# Reading a minibinder's interface, one mutant at a time

A phenylalanine sits in the middle of the surface we are about to look at, offering its flat, nonpolar ring to anything that approaches. It belongs to our target, a DUF2383 domain-containing protein from Flavobacterium, and facing it is a helical minibinder of 89 residues.

Here is the target: MNPEIAINVLNSFIIINNDRIERYKVASRDITNYSLKKAFENFQKTSQKCKMELSKEIIKLGGTPLQDKSSFNSVSKFWLAVKNNFIYKDIKKLISSCEINENEVMKTYYDTIYSNRDLLTDNQQLMLSEQYFSINTEHYEIKSFKDNFFISAV

And here is the starting binder: VREDVRLLFDLLLFIYKIFKRARKRRDKSKNAADVRRLVRRLLRAFLRNLRARRKYADDDDVRIFLELIFLLNSDDDGDDVLRKIVRRR

Every structure here is a computed model, and every effect on binding is predicted from those models, not measured.

That phenylalanine is the target's F133, and the binder's first two helices gather around it. To one side, target L126 continues the nonpolar surface, with D122 and N123 beyond it. To the other, target N136, T137 and Y140 offer hydrogen bonds. Target Y110, I113 and Y114 line the flank. We compare each mutant with the best design so far, which we call the parent.

## F65W

We begin with F65W, and this mutant is predicted to bind more weakly than the parent. Position 65 lies on the binder's third helix, where neither ring makes a lasting contact with the target. Elsewhere, binder L11 loses target F133, while binder D4 gains a hydrogen bond to target Y132. The larger ring may disturb the binder's own packing, but the contacts offer no direct explanation.

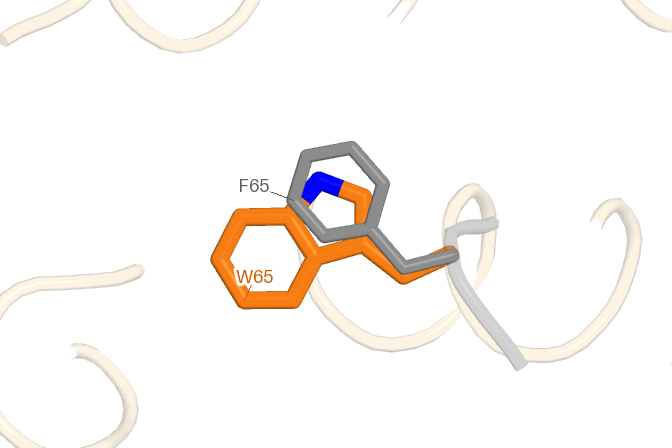
Close-up of F65W, with no target residue near enough to draw; throughout the close-ups, old side chains are gray, new ones orange and target residues blue. These views use one predicted model apiece and draw its polar contacts as dashes; only those that persist from model to model count as bonds in the text.

## A52G

With A52G in place, the binder is expected to hold the target far more loosely. The alanine, on helix 2, only grazes target T137 and Y140, and glycine grazes Y140 alone. So small a contact hardly explains so large a loss. Glycine makes a backbone more flexible, however, and may unsettle the helix right beside binder R53.

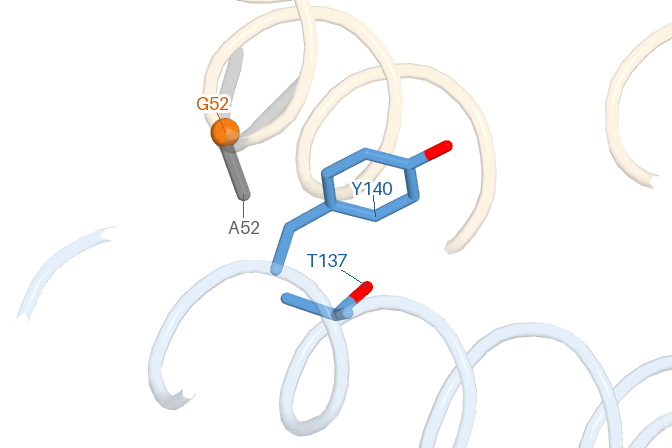
A52G beside target T137 and Y140.

## A52N

Following A52N, predicted affinity falls below the parent's. Yet asparagine makes more contact than alanine, resting against target T137 and hydrogen bonding to its backbone. Both asparagine and glycine are poorer helix formers than alanine, so we might infer that supporting the helix matters more here than reaching the target.

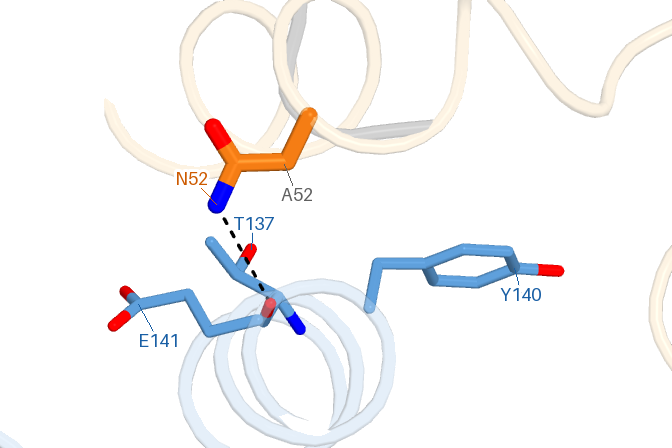
A52N with target T137, Y140 and E141.

## F14K and L38E

The binder with F14K and L38E is a far weaker predicted hit than the parent. Originally, F14 on helix 1 lies against target Y114 and R117, and L38 on helix 2 against target N123 and L126. The mutant cannot be placed reliably, so we have no new contacts to read. Putting charges into these packing positions is plausibly costly, though we cannot apportion the blame.

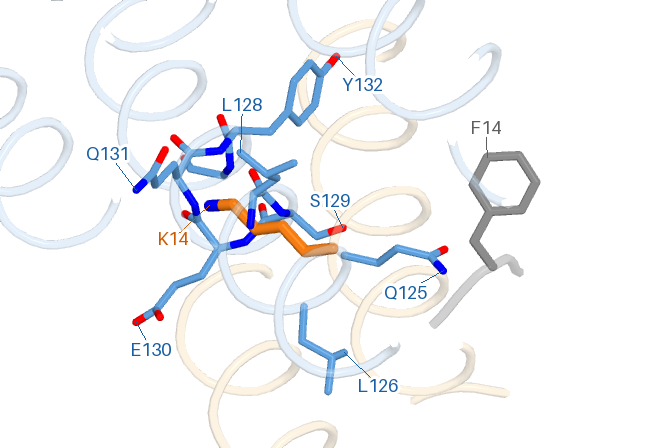
F14K, with the mutant laid onto the parent's pose, among target residues including L126, S129, Y132 and F133.

## V35R and L42M

Next come V35R and L42M, and this mutant is modelled as binding more weakly than the parent. Both positions are on helix 2. Valine sits against target L126, whereas arginine merely skims D122, N123 and L126. Methionine keeps leucine's contacts with target S129 and F133 but trades L126 for E130. Both mutations thus draw nonpolar cover away from L126, which may be the problem.

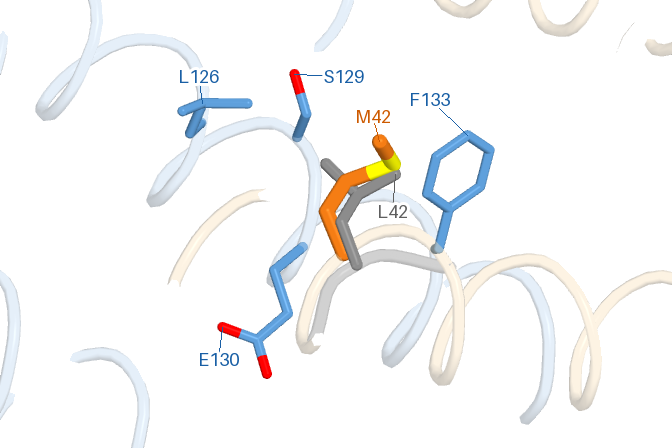
L42M with target L126, S129, E130 and F133.

## A45S and F46I

Once A45S and F46I are introduced, the binder is predicted to bind about as before. On helix 2, serine gives up alanine's contact with target F133 and hydrogen bonds to target E130, while isoleucine still reaches F133 as phenylalanine does. That target ring loses binder I15 and L42 but gains binder N49. Gains and losses may simply cancel, and we keep the parent.

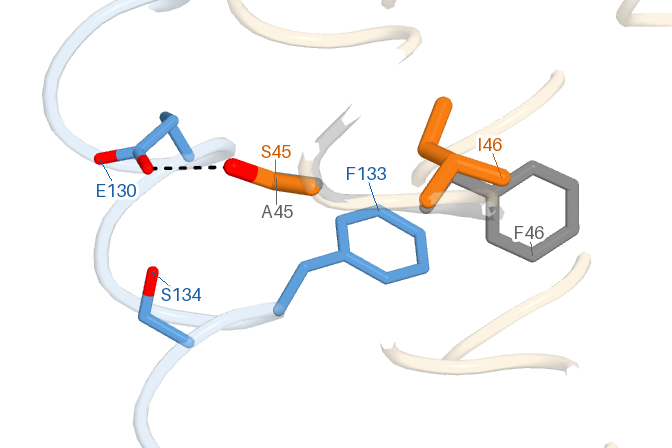
A45S and F46I beside target E130, F133 and S134.

## D4F and L8P

Computed affinity decreases after D4F and L8P, both on helix 1. The aspartate hydrogen bonds to target N136 and Y140; phenylalanine cannot make those bonds and leans on target N103 instead. Proline retains leucine's contact with target F133, but it lacks the backbone hydrogen that a helix normally uses. Either change could account for the decline.

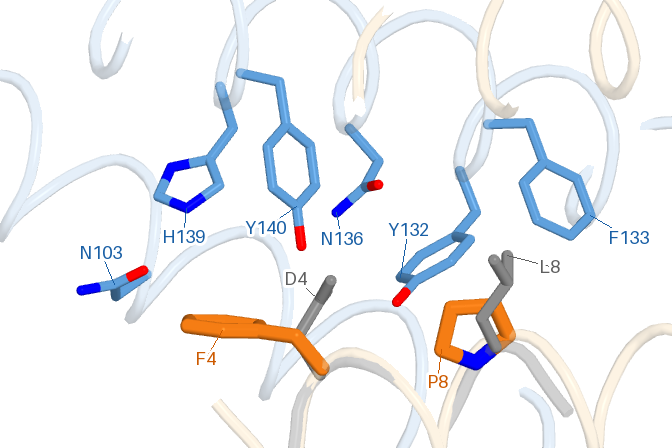
D4F and L8P with target residues including N103, F133, N136 and Y140.

## L38S and F46Y

L38S with F46Y gives a much weaker hit than the parent in the prediction. Serine still touches target L126 and replaces leucine's packing against target N123 with a hydrogen bond, while tyrosine stays on target F133. Nearby, binder V35 loses L126, and binder R41 loses its salt bridge to target E53, though it also escapes the like charge of target K49. A small polar residue probably covers L126 poorly, but tyrosine's added hydroxyl could carry a cost too.

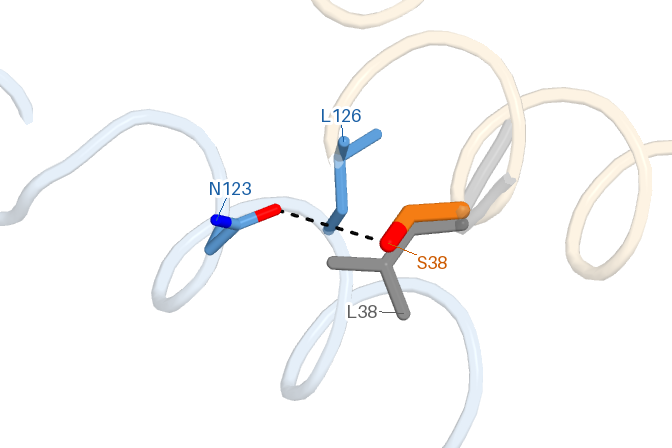
L38S beside target N123 and L126.

## L11S and A52Q

Now take L11S and A52Q: this mutant is predicted to bind far more weakly than the parent. L11, on helix 1, nestles among target I113, S129, Y132 and F133, and serine reaches only F133. Its binder neighbours slip as well, L12 from F133 and I15 from L126 and S129. Glutamine, meanwhile, goes beyond alanine's light touch to rest on target T137, Y140 and E141. The missing leucine is the likelier culprit, although the pair does not isolate it.

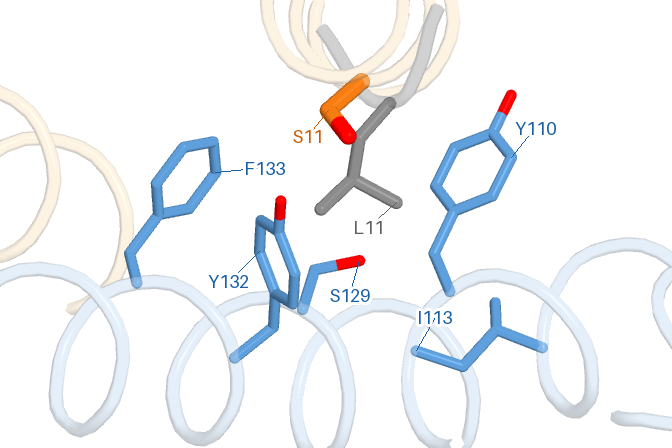
L11S among target Y110, I113, S129, Y132 and F133.

## R53Q

With R53Q, the modelled binder holds the target much more loosely. The arginine extends from helix 2, lies against target Y140, and hydrogen bonds to both Y140 and N136. With glutamine, no dependable binding arrangement emerges. Glutamine can also form hydrogen bonds, so arginine's reach or its flat, charged tip may be what counts.

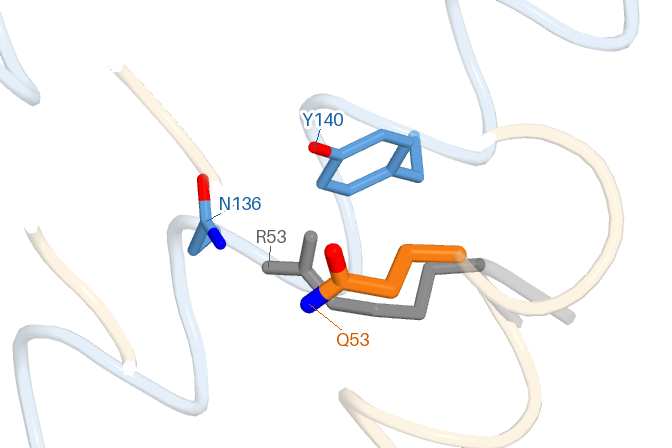
R53Q with target N136 and Y140.

## D34E and R53E

After D34E and R53E, expected affinity drops far below the parent's. Binder D34, on helix 2, only brushes target N123, whereas R53 is closely engaged with target N136 and Y140. Where the glutamates would sit is uncertain, because the complex cannot be modelled with confidence. Given R53Q, losing the arginine could be explanation enough.

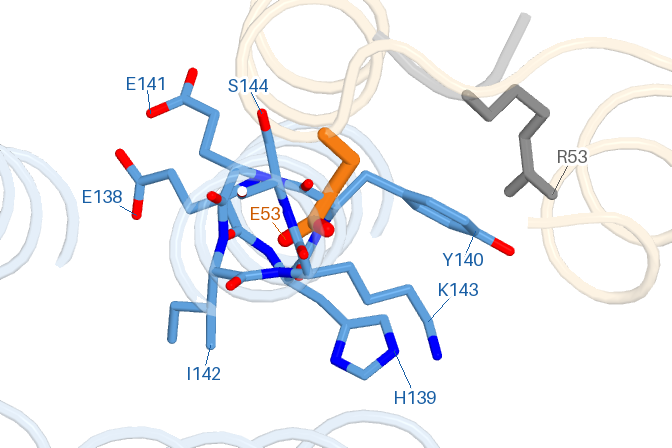
R53E, with the mutant laid onto the parent's pose, near target residues including Y140, E141 and K143.

## V35Y and L38K

The binder carrying V35Y and L38K is a far weaker computed hit. Tyrosine keeps valine's contact with target L126 and adds N123, but lysine scarcely reaches those same residues, which leucine covers. Binder I15 also loses L126. Each replacement of L38 we have seen points toward a need for nonpolar bulk, though each comes with a second mutation.

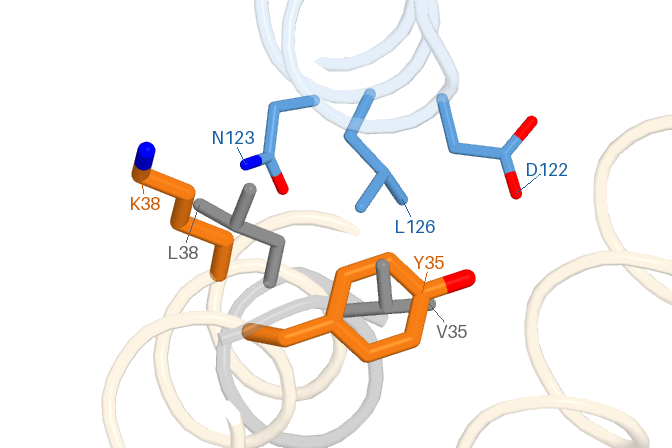
V35Y and L38K beside target D122, N123 and L126.

## R53L

We turn to R53L, which is predicted to bind much more weakly than the parent. Leucine suits a helix and could in principle lie on an aromatic ring, but its side chain cannot reproduce arginine's hydrogen bonds to target N136 and Y140. The mutant has no trustworthy placement on the target. Nonpolar bulk alone seems insufficient here.

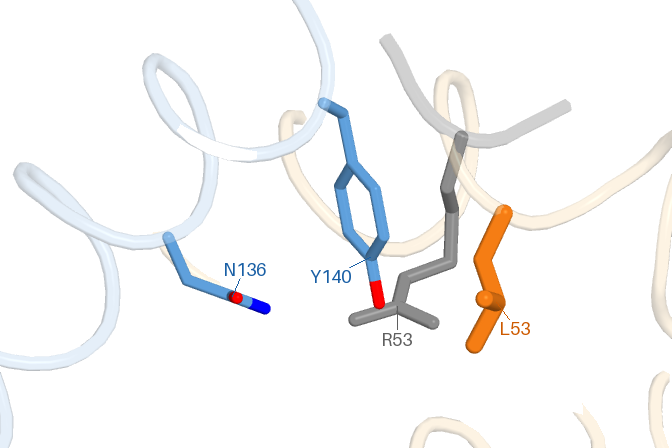
R53L with target N136 and Y140.

## L11Y

Once L11Y is made, the binder's predicted grip loosens. Tyrosine keeps leucine's contacts with target I113, S129, Y132 and F133, and adds Y110. But binder I15 and V35 both lose target L126, and binder Y56 loses its hydrogen bond to the backbone of target K143. Perhaps the larger ring fits only by shifting the rest of the binder.

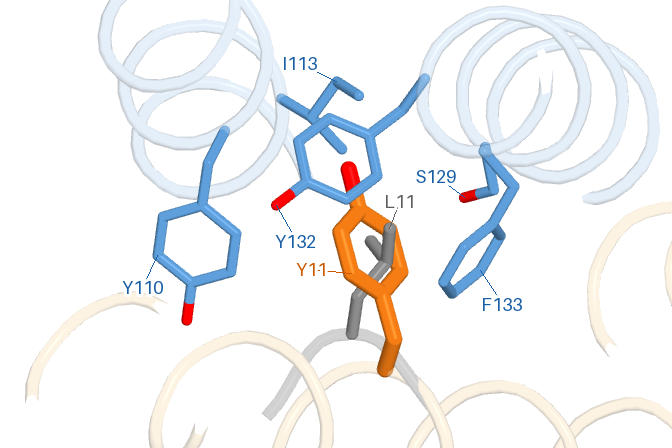
L11Y among target Y110, I113, S129, Y132 and F133.

## L12N and R53S

Modelled affinity falls sharply with L12N and R53S. On helix 1, asparagine gives up leucine's contact with target F133 and finds no stable substitute. Serine still touches target Y140, but arginine's hydrogen bonds to N136 and Y140 are gone. This agrees with the other R53 mutants, although thinner packing around F133 may contribute.

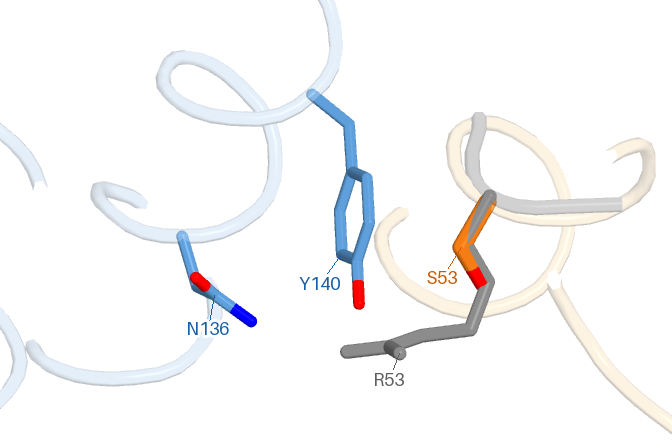
R53S with target N136 and Y140.

## I15L

I15L yields a weaker predicted hit than the parent, which is still our starting design. Isoleucine, on helix 1, spans target L126, S129 and F133; leucine keeps only S129. Along the same helix, binder D4 and D10 lose their hydrogen bonds to target N136 and Y110, respectively. These side chains are isomers, so the position of the branch appears to matter.

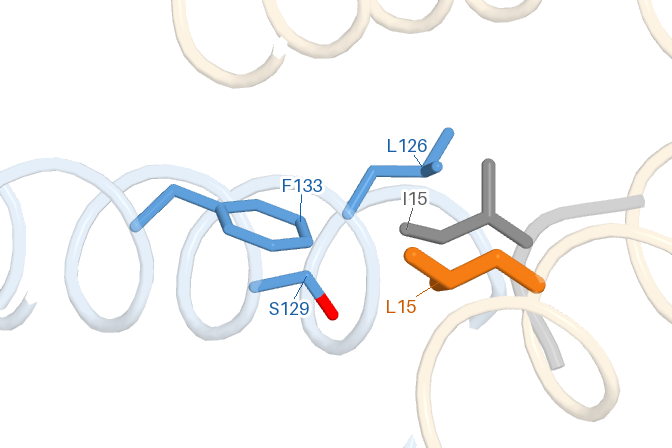
I15L with target L126, S129 and F133.

## L7R and F14L

Now consider L7R and F14L: this mutant is predicted to bind more strongly than the parent. Both positions are on helix 1. Arginine keeps leucine's contact with target Y110, extends along K107 and hydrogen bonds to Y132. At position 14, leucine retains target R117 but releases Y114, which binder D10 now touches. Binder L11 gains target Y110 while losing S129 and F133.

A long side chain with a polar tip plausibly suits this tyrosine-rich flank, but we cannot credit either mutation alone. Both are carried forward in the new parent.

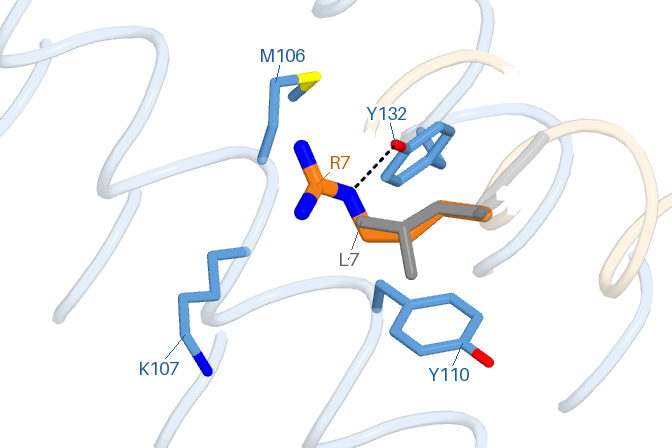
L7R with target M106, K107, Y110 and Y132.

## I15V

With I15V added, the binder is expected to hold the target more tightly than its new parent. Valine keeps isoleucine's contact with target L126 and gives up S129 and F133, while binder L11 regains F133. Unlike leucine, valine preserves isoleucine's branch next to the backbone, so it may keep a useful shape while leaving its neighbours room to settle. We keep this mutation.

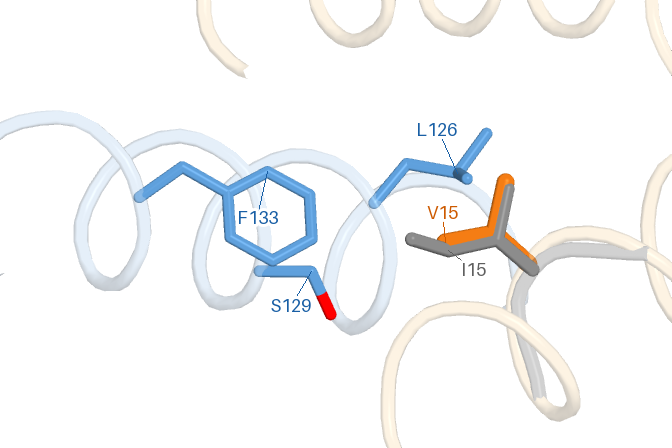
I15V with target L126, S129 and F133.

## L7R, F14L and I15V together

The best design overall carries these three mutations: VREDVRRLFDLLLLVYKIFKRARKRRDKSKNAADVRRLVRRLLRAFLRNLRARRKYADDDDVRIFLELIFLLNSDDDGDDVLRKIVRRR

It is predicted to bind far more strongly than the starting design, and its interface is modelled with confidence. In this model, binder R7 still lies against target K107 and Y110, but its hydrogen bond to Y132 is absent, as is binder L14's contact with target R117. We should not lean heavily on either detail.

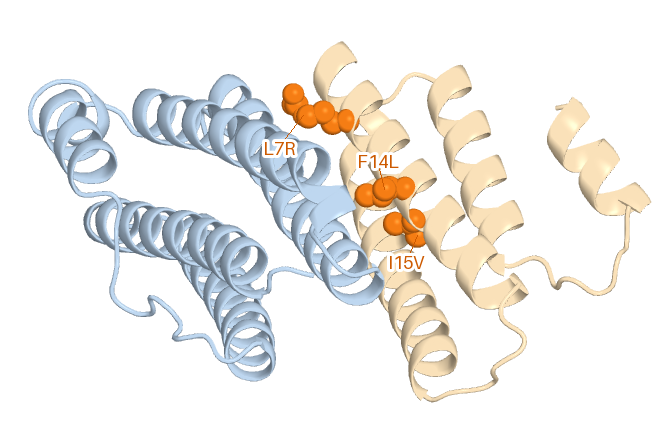
The whole final complex, with the target pale blue, the binder pale orange and the side chains changed by L7R, F14L and I15V as orange spheres.

So what does this target want? The predictions favor well-fitted nonpolar side chains over its F133 and L126, supplied by binder L8, L11, L12, V15, V35, L38 and L42, along with F46. Shape matters: leucine is preferred to tyrosine at binder position 11, and at 15 valine improves on isoleucine whereas leucine does not, albeit in different parents. Toward the target's tyrosine-rich flank, they favor arginine at 7 paired with leucine at 14.

At target N136 and Y140, they favor the hydrogen bonds of binder R53, for which no tested substitute serves, with D4 and N49 retained alongside and a helix-friendly alanine at 52. They disfavor glycine or asparagine at 52 and tryptophan at 65. Less certainly, since the evidence comes from paired mutations, they also argue against proline in helix 1 and against small polar or charged residues in place of binder L11 and L38.